Tuning a minibinder against a Kitasatospora DUF1876 domain-containing protein

The target is a DUF1876 domain-containing protein from Kitasatospora: MVRTKEWQLRLELTEDGDLTTVHAVLDTGEGVLETTSSARRNPLDARVPQIGDEFAVGRALVELGHQLLRAGTAEATGNDPAARE

The starting binder is: MRKFTLEINLTIKEEGDGSVLKVGVYVTAKPKRLRSIVLAIVFVLFEIFNRNGYEITDVKFELLNPDDPELKKDFEEAKKEAKEYFEKLKQ

This is the structural model for those sequences.
């Protein structure tokens, strides 16, 4: 038996000058997690001009990852037959 | 001000002792750094699934909107680097 999980991740990016804002929505089929993160290009990092997009996306995904881990922990505790009983 | 969306289809299929992660990417406009976005996705997904008991043994990438030669070129570069990065994460 092959177990398959399908997730949909939608990243909506808004680039406004040096600021990138990412609204991320993750649909796992069992729930929807979302977060909004922003990152600004720092003048000291002028040699990496696209740093805003990378950091905003990375930060949003890390936050979603933390939410997933917390949801998994809470779900396991709440759905644990021993905890229920 | 520029706004665009990335829609990412993620499939994890258990095959034998491990799992294969498939990443399909659709964009509504060409991002400036698709490569870096894909790398961030690989890192986070590897961490999430690994910590939830999945052993990811392979990662595969697919561009879902191949109508733009420049986007296709950027995606192929991103795919190559992401595969290399994934191999480092496995170690």
């Amino acid at each position: 038996m092959v177990r398959t999980k399908e997730w949909q991740l939608r990243l909506e990016l808004t680039e406004d000058g040096d600021l990138t804002t990412v609204h991320a929505v993750l649909d796992t089929g069992e729930g929807v997690l979302e977060t909004t993160s922003s990152a600004r290009r720092n003048p000291l990092d002028a040699r990496v001009p696209q740093i805003g997009d990378e950091f905003a996306v990375g930060r949003a995904l890390v936050e979603l990852g933390h939410q997933l881990l917390r949801a998994g922990t809470a779900e396991a505790t709440g759905n644990d037959p021993a905890a229920r009983e | 001000m520029r706004k665009f969306t990335l829609e990412i289809n993620l499939t994890i299929k258990e095959e034998g002792d491990g799992s294969v992660l498939k990443v399909g990417v659709y964009v509504t406009a060409k991002p400036k750094r698709l490569r870096s976005i894909v790398l961030a996705i690989v890192f986070v997904l590897f961490e999430i699934f690994n910590r939830n008991g999945y052993e990811i043994t392979d990662v595969k990438f697919e561009l879902l909107n191949p109508d733009d030669p420049e986007l296709k070129k950027d995606f192929e570069e991103a795919k190559k680097e992401a595969k290399e990065y994934f191999e480092k994460l496995k170690q």

Every structure here, and every verdict on whether binding rises, falls or holds, is computed rather than measured.

Problem: Would swapping the starting binder, our parent sequence, for F4D+N9F+I12V improve predicted binding?

Solution: No, it is a setback. In the parent's first strand, Phe4 rests against target Leu13 and Glu15, Asn9 hydrogen-bonds to target Gln8, and Ile12 pairs backbones with target Lys5. The variant cannot be placed reliably, so the responsible substitution is unknown.

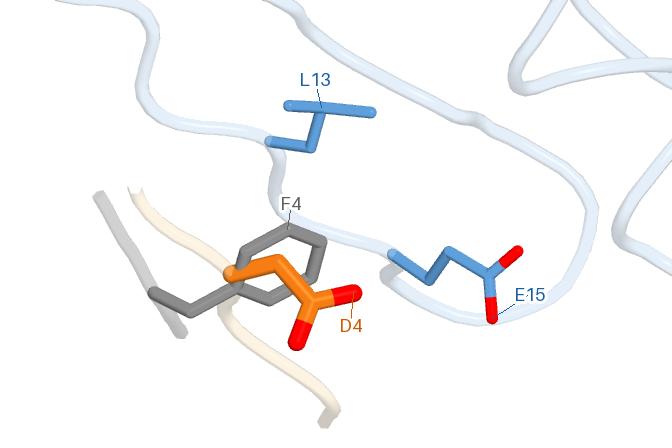
F4D beside target Leu13 and Glu15, with the old side chain gray, the new one orange and target residues blue. Only one of the repeated predictions is pictured each time, with dashes for its possible hydrogen bonds; the text goes by what most predictions agree on, which may be fewer bonds.

Problem: Is E7G+I8R a predicted upgrade or downgrade?

Solution: A downgrade. Binder Glu7 only grazes the target, but its strand neighbor Ile8 nestles against target Leu9 and Leu11. No dependable complex emerges. Arginine probably suits those leucines poorly, and glycine may loosen the strand.

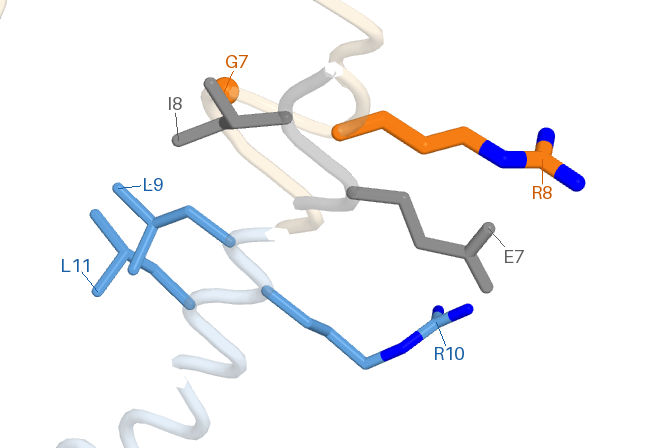
I8R and E7G with target Leu9, Arg10 and Leu11.

Problem: How is modelled binding affected by F4Y+L10H?

Solution: Negatively. Binder Phe4 and Leu10 lie against target Leu13 and Trp7, respectively. Both substitutions add polarity to greasy contacts, a plausible cost, though the variant's placement is uncertain.

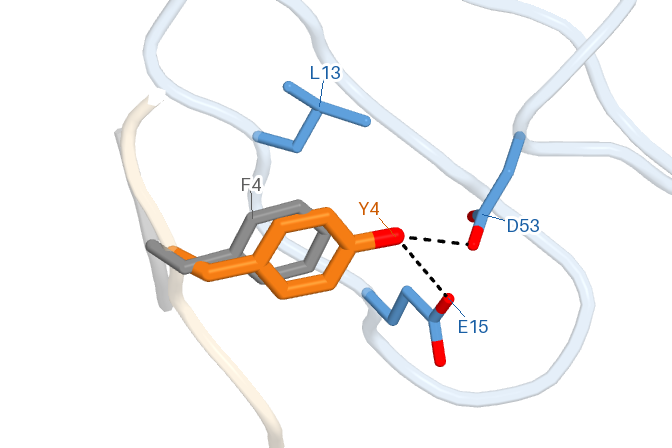
F4Y with target Leu13, Glu15 and Asp53.

Problem: Does M1N+L10K weaken predicted binding?

Solution: Yes, it does. The parent's terminal Met1 touches target Thr14 and Asp16, and the variant finds no convincing fit. A polar replacement for binder Leu10 again accompanies a loss, hinting that target Trp7 prefers a hydrophobic neighbor.

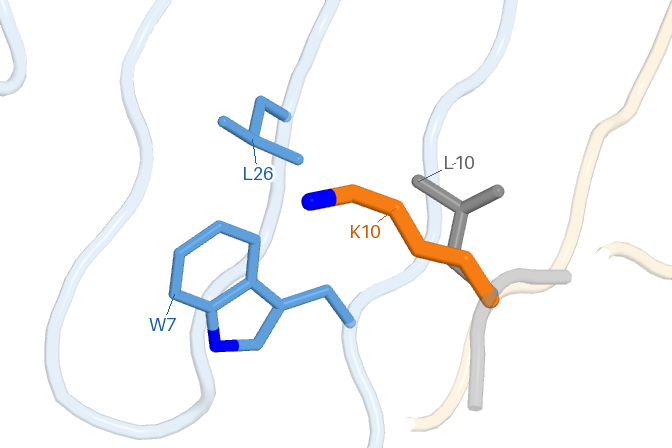
L10K with target Trp7 and Leu26.

Problem: Would adopting F4N+I8V improve computed binding?

Solution: No, it is a step back. Both substitutions remove hydrophobic bulk from the binder strand where it meets target Leu9, Leu11 and Leu13. That may be why no trustworthy arrangement appears.

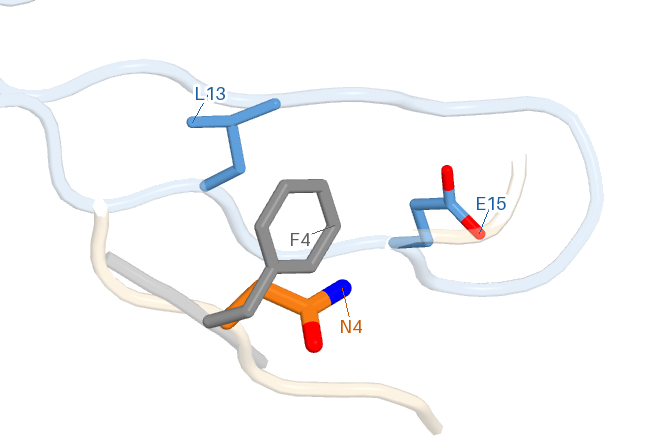
F4N with target Leu13 and Glu15.

Problem: For predicted binding, is R2S+T11H an upgrade or a downgrade?

Solution: A downgrade. On the binder strand, Arg2 forms a salt bridge with target Glu15, while Thr11 hardly reaches the target. Serine cannot supply that charge, but the variant's position is too doubtful to confirm a cause.

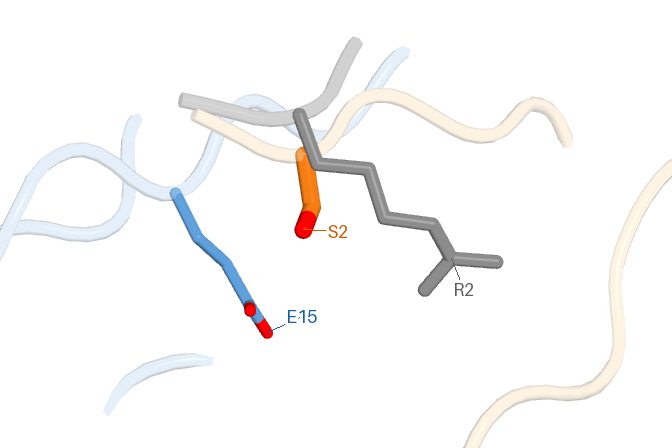
R2S with target Glu15.

Problem: How does K3T+R33A+I41L affect expected binding?

Solution: Positively, and this becomes the parent sequence. On the binder strand, Thr3 gives up lysine's salt bridge to target Glu12 but still touches it, and hydrogen-bonds to target Thr14. In a binder loop, Ala33 loses arginine's bridge to target Glu54, keeps target Gln50 and reaches target Asp53. In the binder helix, Leu41 meets target Leu61 as isoleucine does. Binder Glu7 also settles against target Arg10. The substitutions share the credit for a gain made despite two lost salt bridges.

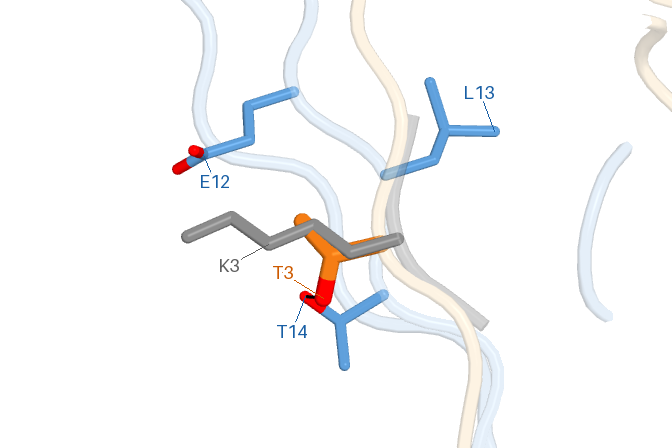
K3T with target Glu12, Leu13 and Thr14.

Problem: Does M1S+P31I weaken modelled binding?

Solution: No, it looks unaffected, and the parent stays. Binder Ser1 keeps methionine's contact with target Asp16 but loses target Thr14. Binder loop position 31 makes no lasting target contact with either side chain.

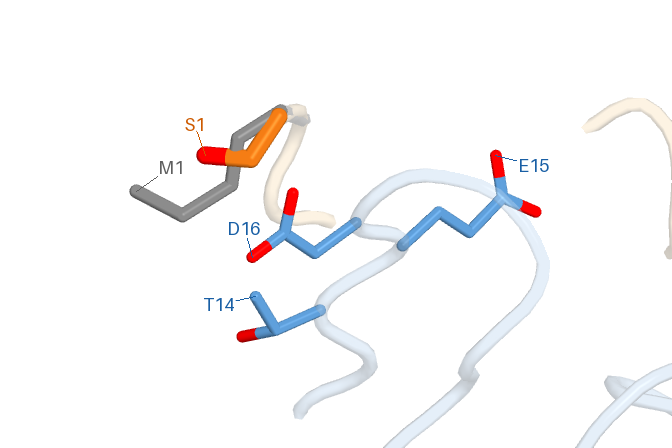
M1S with target Thr14, Glu15 and Asp16.

Problem: Would trading the parent for F4A+L6E+F49R improve predicted binding?

Solution: No, it is a setback. Binder Ala4 and Glu6 keep their backbone hydrogen bonds, but alanine loses the ring's packing against target Leu13 and Glu15, and glutamate brings a charge against that leucine. In the binder helix, Arg49 loses phenylalanine's contact with target Trp7. Other contacts shift too, with hydrogen bonds to target Gln8 and Glu54 disappearing. Backbone pairing alone seems insufficient.

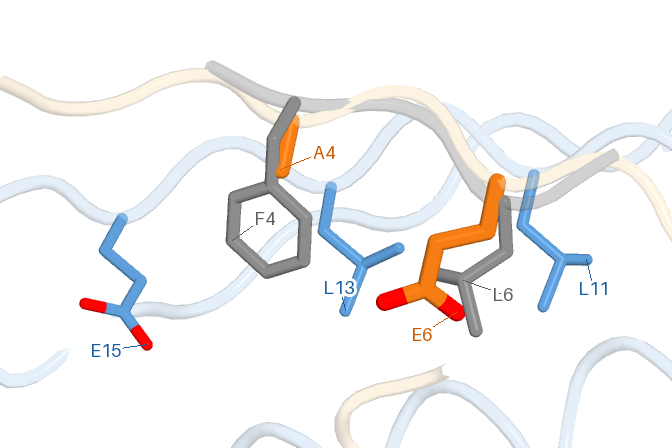
F4A and L6E with target Leu11, Leu13 and Glu15.

Problem: Is L6V+R51V a computed upgrade or downgrade?

Solution: Neither; it is a sideways move and is not kept. Binder Val6 retains the backbone bond to target Leu11 and adds packing there, while Val51 in the helix loses most of arginine's contact with target Leu69. The effects may cancel, or both may be small.

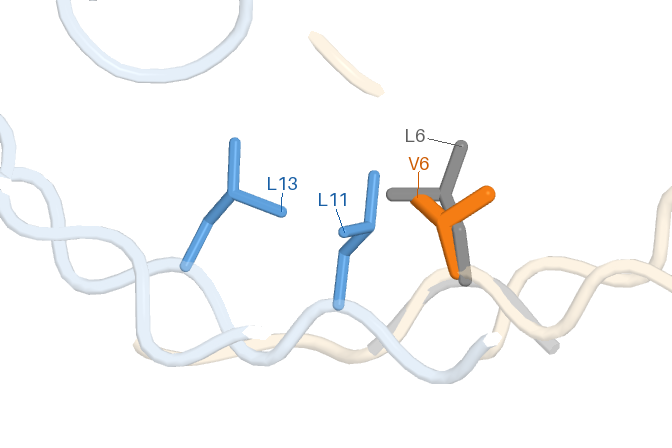
L6V with target Leu11 and Leu13.

Problem: How is predicted binding affected by I8T+V44A?

Solution: Negatively. Binder Thr8 adds a hydrogen bond to the backbone of target Leu9 but loses isoleucine's packing against target Leu9 and Leu11. Binder Ala44, in the helix, still touches target Leu61, and binder Leu6 now leans on target Leu11. The new contacts apparently cannot repay the lost hydrophobic bulk.

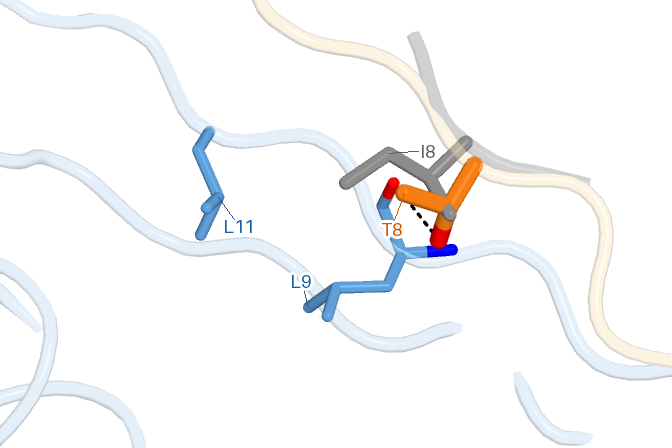
I8T with target Leu9 and Leu11.

Problem: Is E7R+N9A+K13S expected to weaken binding?

Solution: Yes, it is. Along the binder strand, Arg7 loses glutamate's close contact with target Arg10, perhaps through charge repulsion, and Ala9 cannot make asparagine's hydrogen bond to target Gln8. Binder position 13 only skims the target either way.

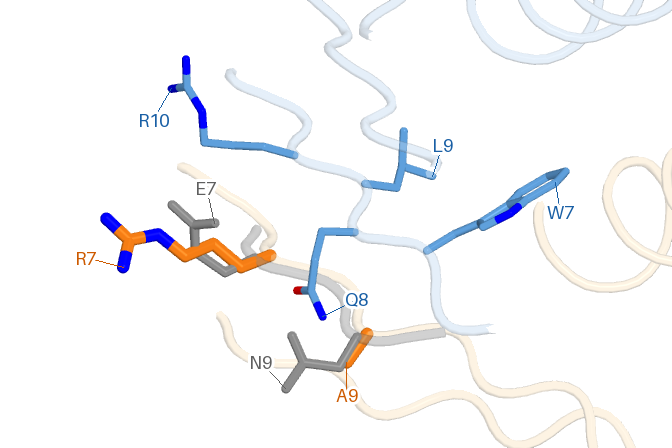
E7R and N9A with target Trp7, Gln8, Leu9 and Arg10.

Problem: Would switching to M1S+N52L improve modelled binding?

Solution: Yes, it is an improvement and the new parent sequence. In the binder helix, Asn52 scarcely reaches target Leu69, whereas Leu52 sits against both that residue and target Trp7. Binder Ser1 again keeps only target Asp16. Since the earlier round containing M1S is neutral, the added hydrophobic contact is the likelier cause.

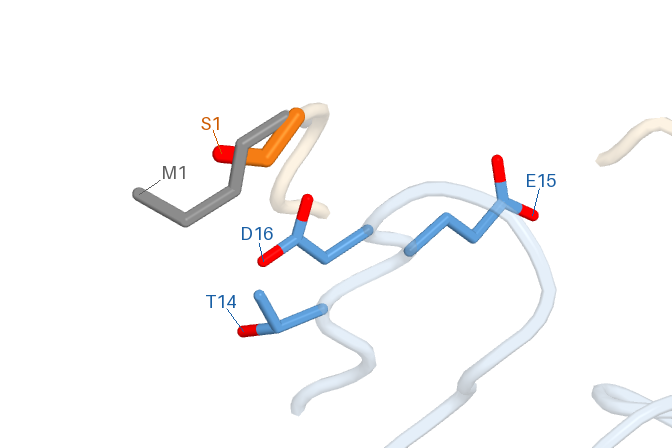
M1S with target Thr14, Glu15 and Asp16.

Problem: Is L6E+A40V an upgrade or a downgrade for predicted binding?

Solution: A large downgrade. Binder Glu6 keeps the backbone bond to target Leu11, binder helix position 40 remains only lightly engaged, and binder Ile12 loses its packing against target Lys5. These modest changes do not explain so large a drop, though a charge near target Leu11 and Leu13 could be costly.

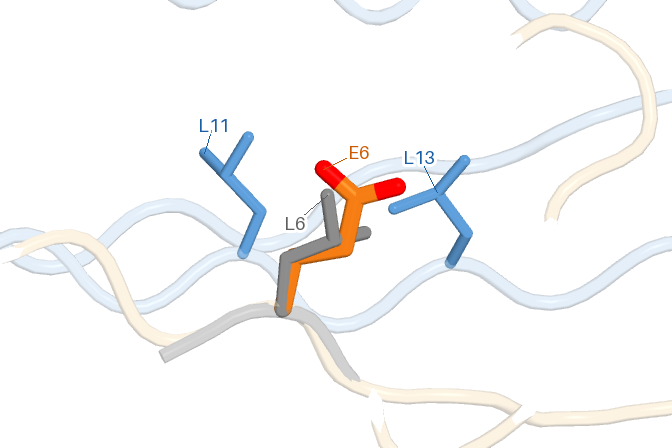
L6E with target Leu11 and Leu13.

Problem: How does E15D+A40V affect computed binding?

Solution: Positively, so both substitutions join the parent sequence. Binder Val40 now presses against target Val57, which alanine only brushes. Binder strand position 15 has no stable target contact before or after. Valine plausibly fills a small gap, and its presence here points to L6E as the previous round's liability.

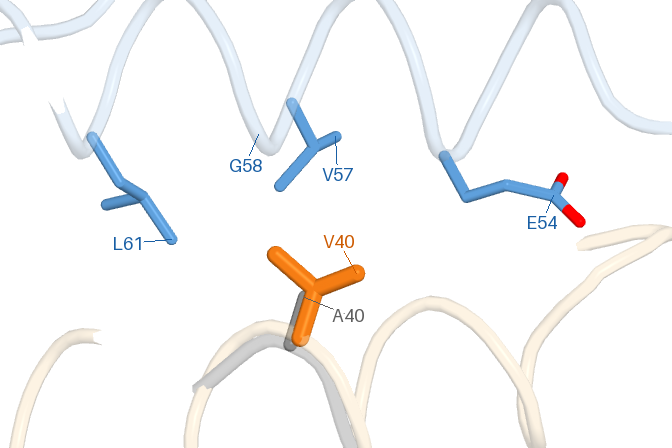
A40V with target Glu54, Val57, Gly58 and Leu61.

Problem: Does E7D+E14Q weaken predicted binding?

Solution: No, it looks unchanged, and the parent stays. Binder Asp7 preserves the salt bridge to target Arg10 with less packing. Further along the strand, binder Gln14 exchanges packing against target Arg3 for a backbone hydrogen bond, and binder Asn9 touches target Gln8 without its hydrogen bond. Keeping the negative charge at position 7 may matter more than side-chain length.

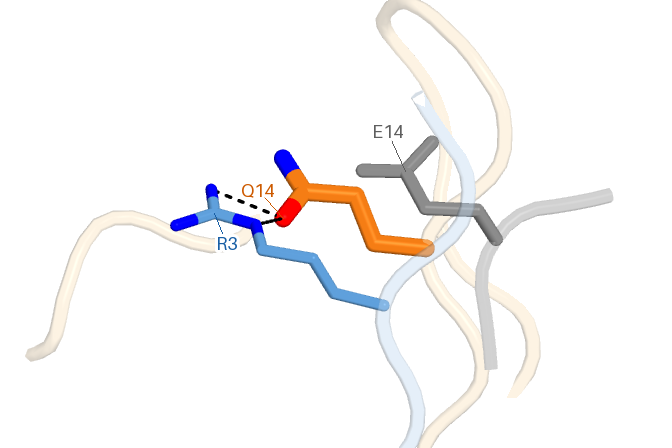
E14Q with target Arg3.

Problem: Would replacing the parent with R2K+I48V improve expected binding?

Solution: No, it is a setback. Binder Lys2 keeps the backbone bond to target Glu15 but loses arginine's salt bridge. In the binder helix, Val48 keeps target Gly65 and adds target Leu68. The lost bridge is the more visible explanation, although neither substitution is tested alone.

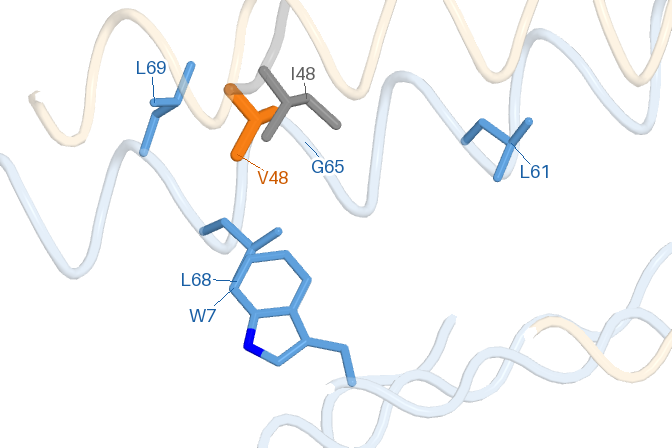
I48V with target Trp7, Leu61, Gly65, Leu68 and Leu69.

The best design carries M1S+K3T+E15D+R33A+A40V+I41L+N52L and is predicted to bind far better than the start: SRTFTLEINLTIKEDGDGSVLKVGVYVTAKPKALRSIVLVLVFVLFEIFNRLGYEITDVKFELLNPDDPELKKDFEEAKKEAKEYFEKLKQ

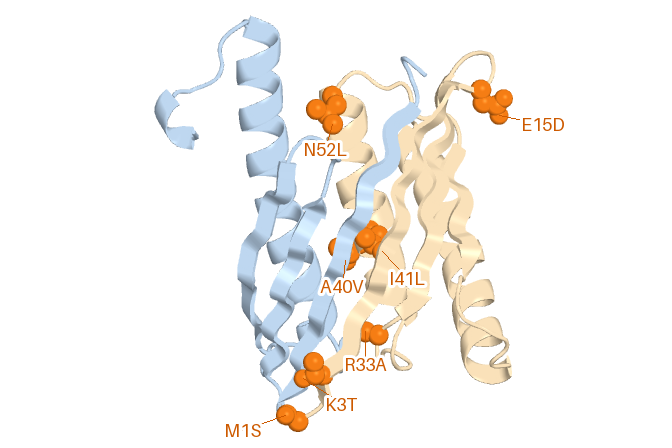
The whole final complex, with the target pale blue, the binder pale orange and side chains that differ from the start as orange spheres.

The predictions favor a binder strand that pairs backbones with the target from Lys5 to Glu15 and presents hydrophobic side chains along one face. Binder Phe4, Ile8 and Leu10 cover target Leu13, Leu11, Leu9 and Trp7, with leucine or valine at binder position 6. The polar positions appear to need matched partners: binder Arg2 for target Glu15, an acidic residue at binder position 7 for target Arg10, and binder Thr3 and Asn9 for target Thr14 and Gln8.

They also favor a largely hydrophobic face on the binder helix, with Ile37 and Val40 against target Val57, Leu41 and Val44 against target Leu61, Ile48 over target Gly65, and Phe49 and Leu52 against target Trp7, the latter also reaching target Leu69. Because every round combines substitutions, single-position rules remain inferences. With that caution, the predictions argue against polar or charged residues at binder positions 4, 6, 8 and 10, against shrinking binder Phe4 or Ile8, against replacing binder Arg2, and against a positive charge opposite target Arg10.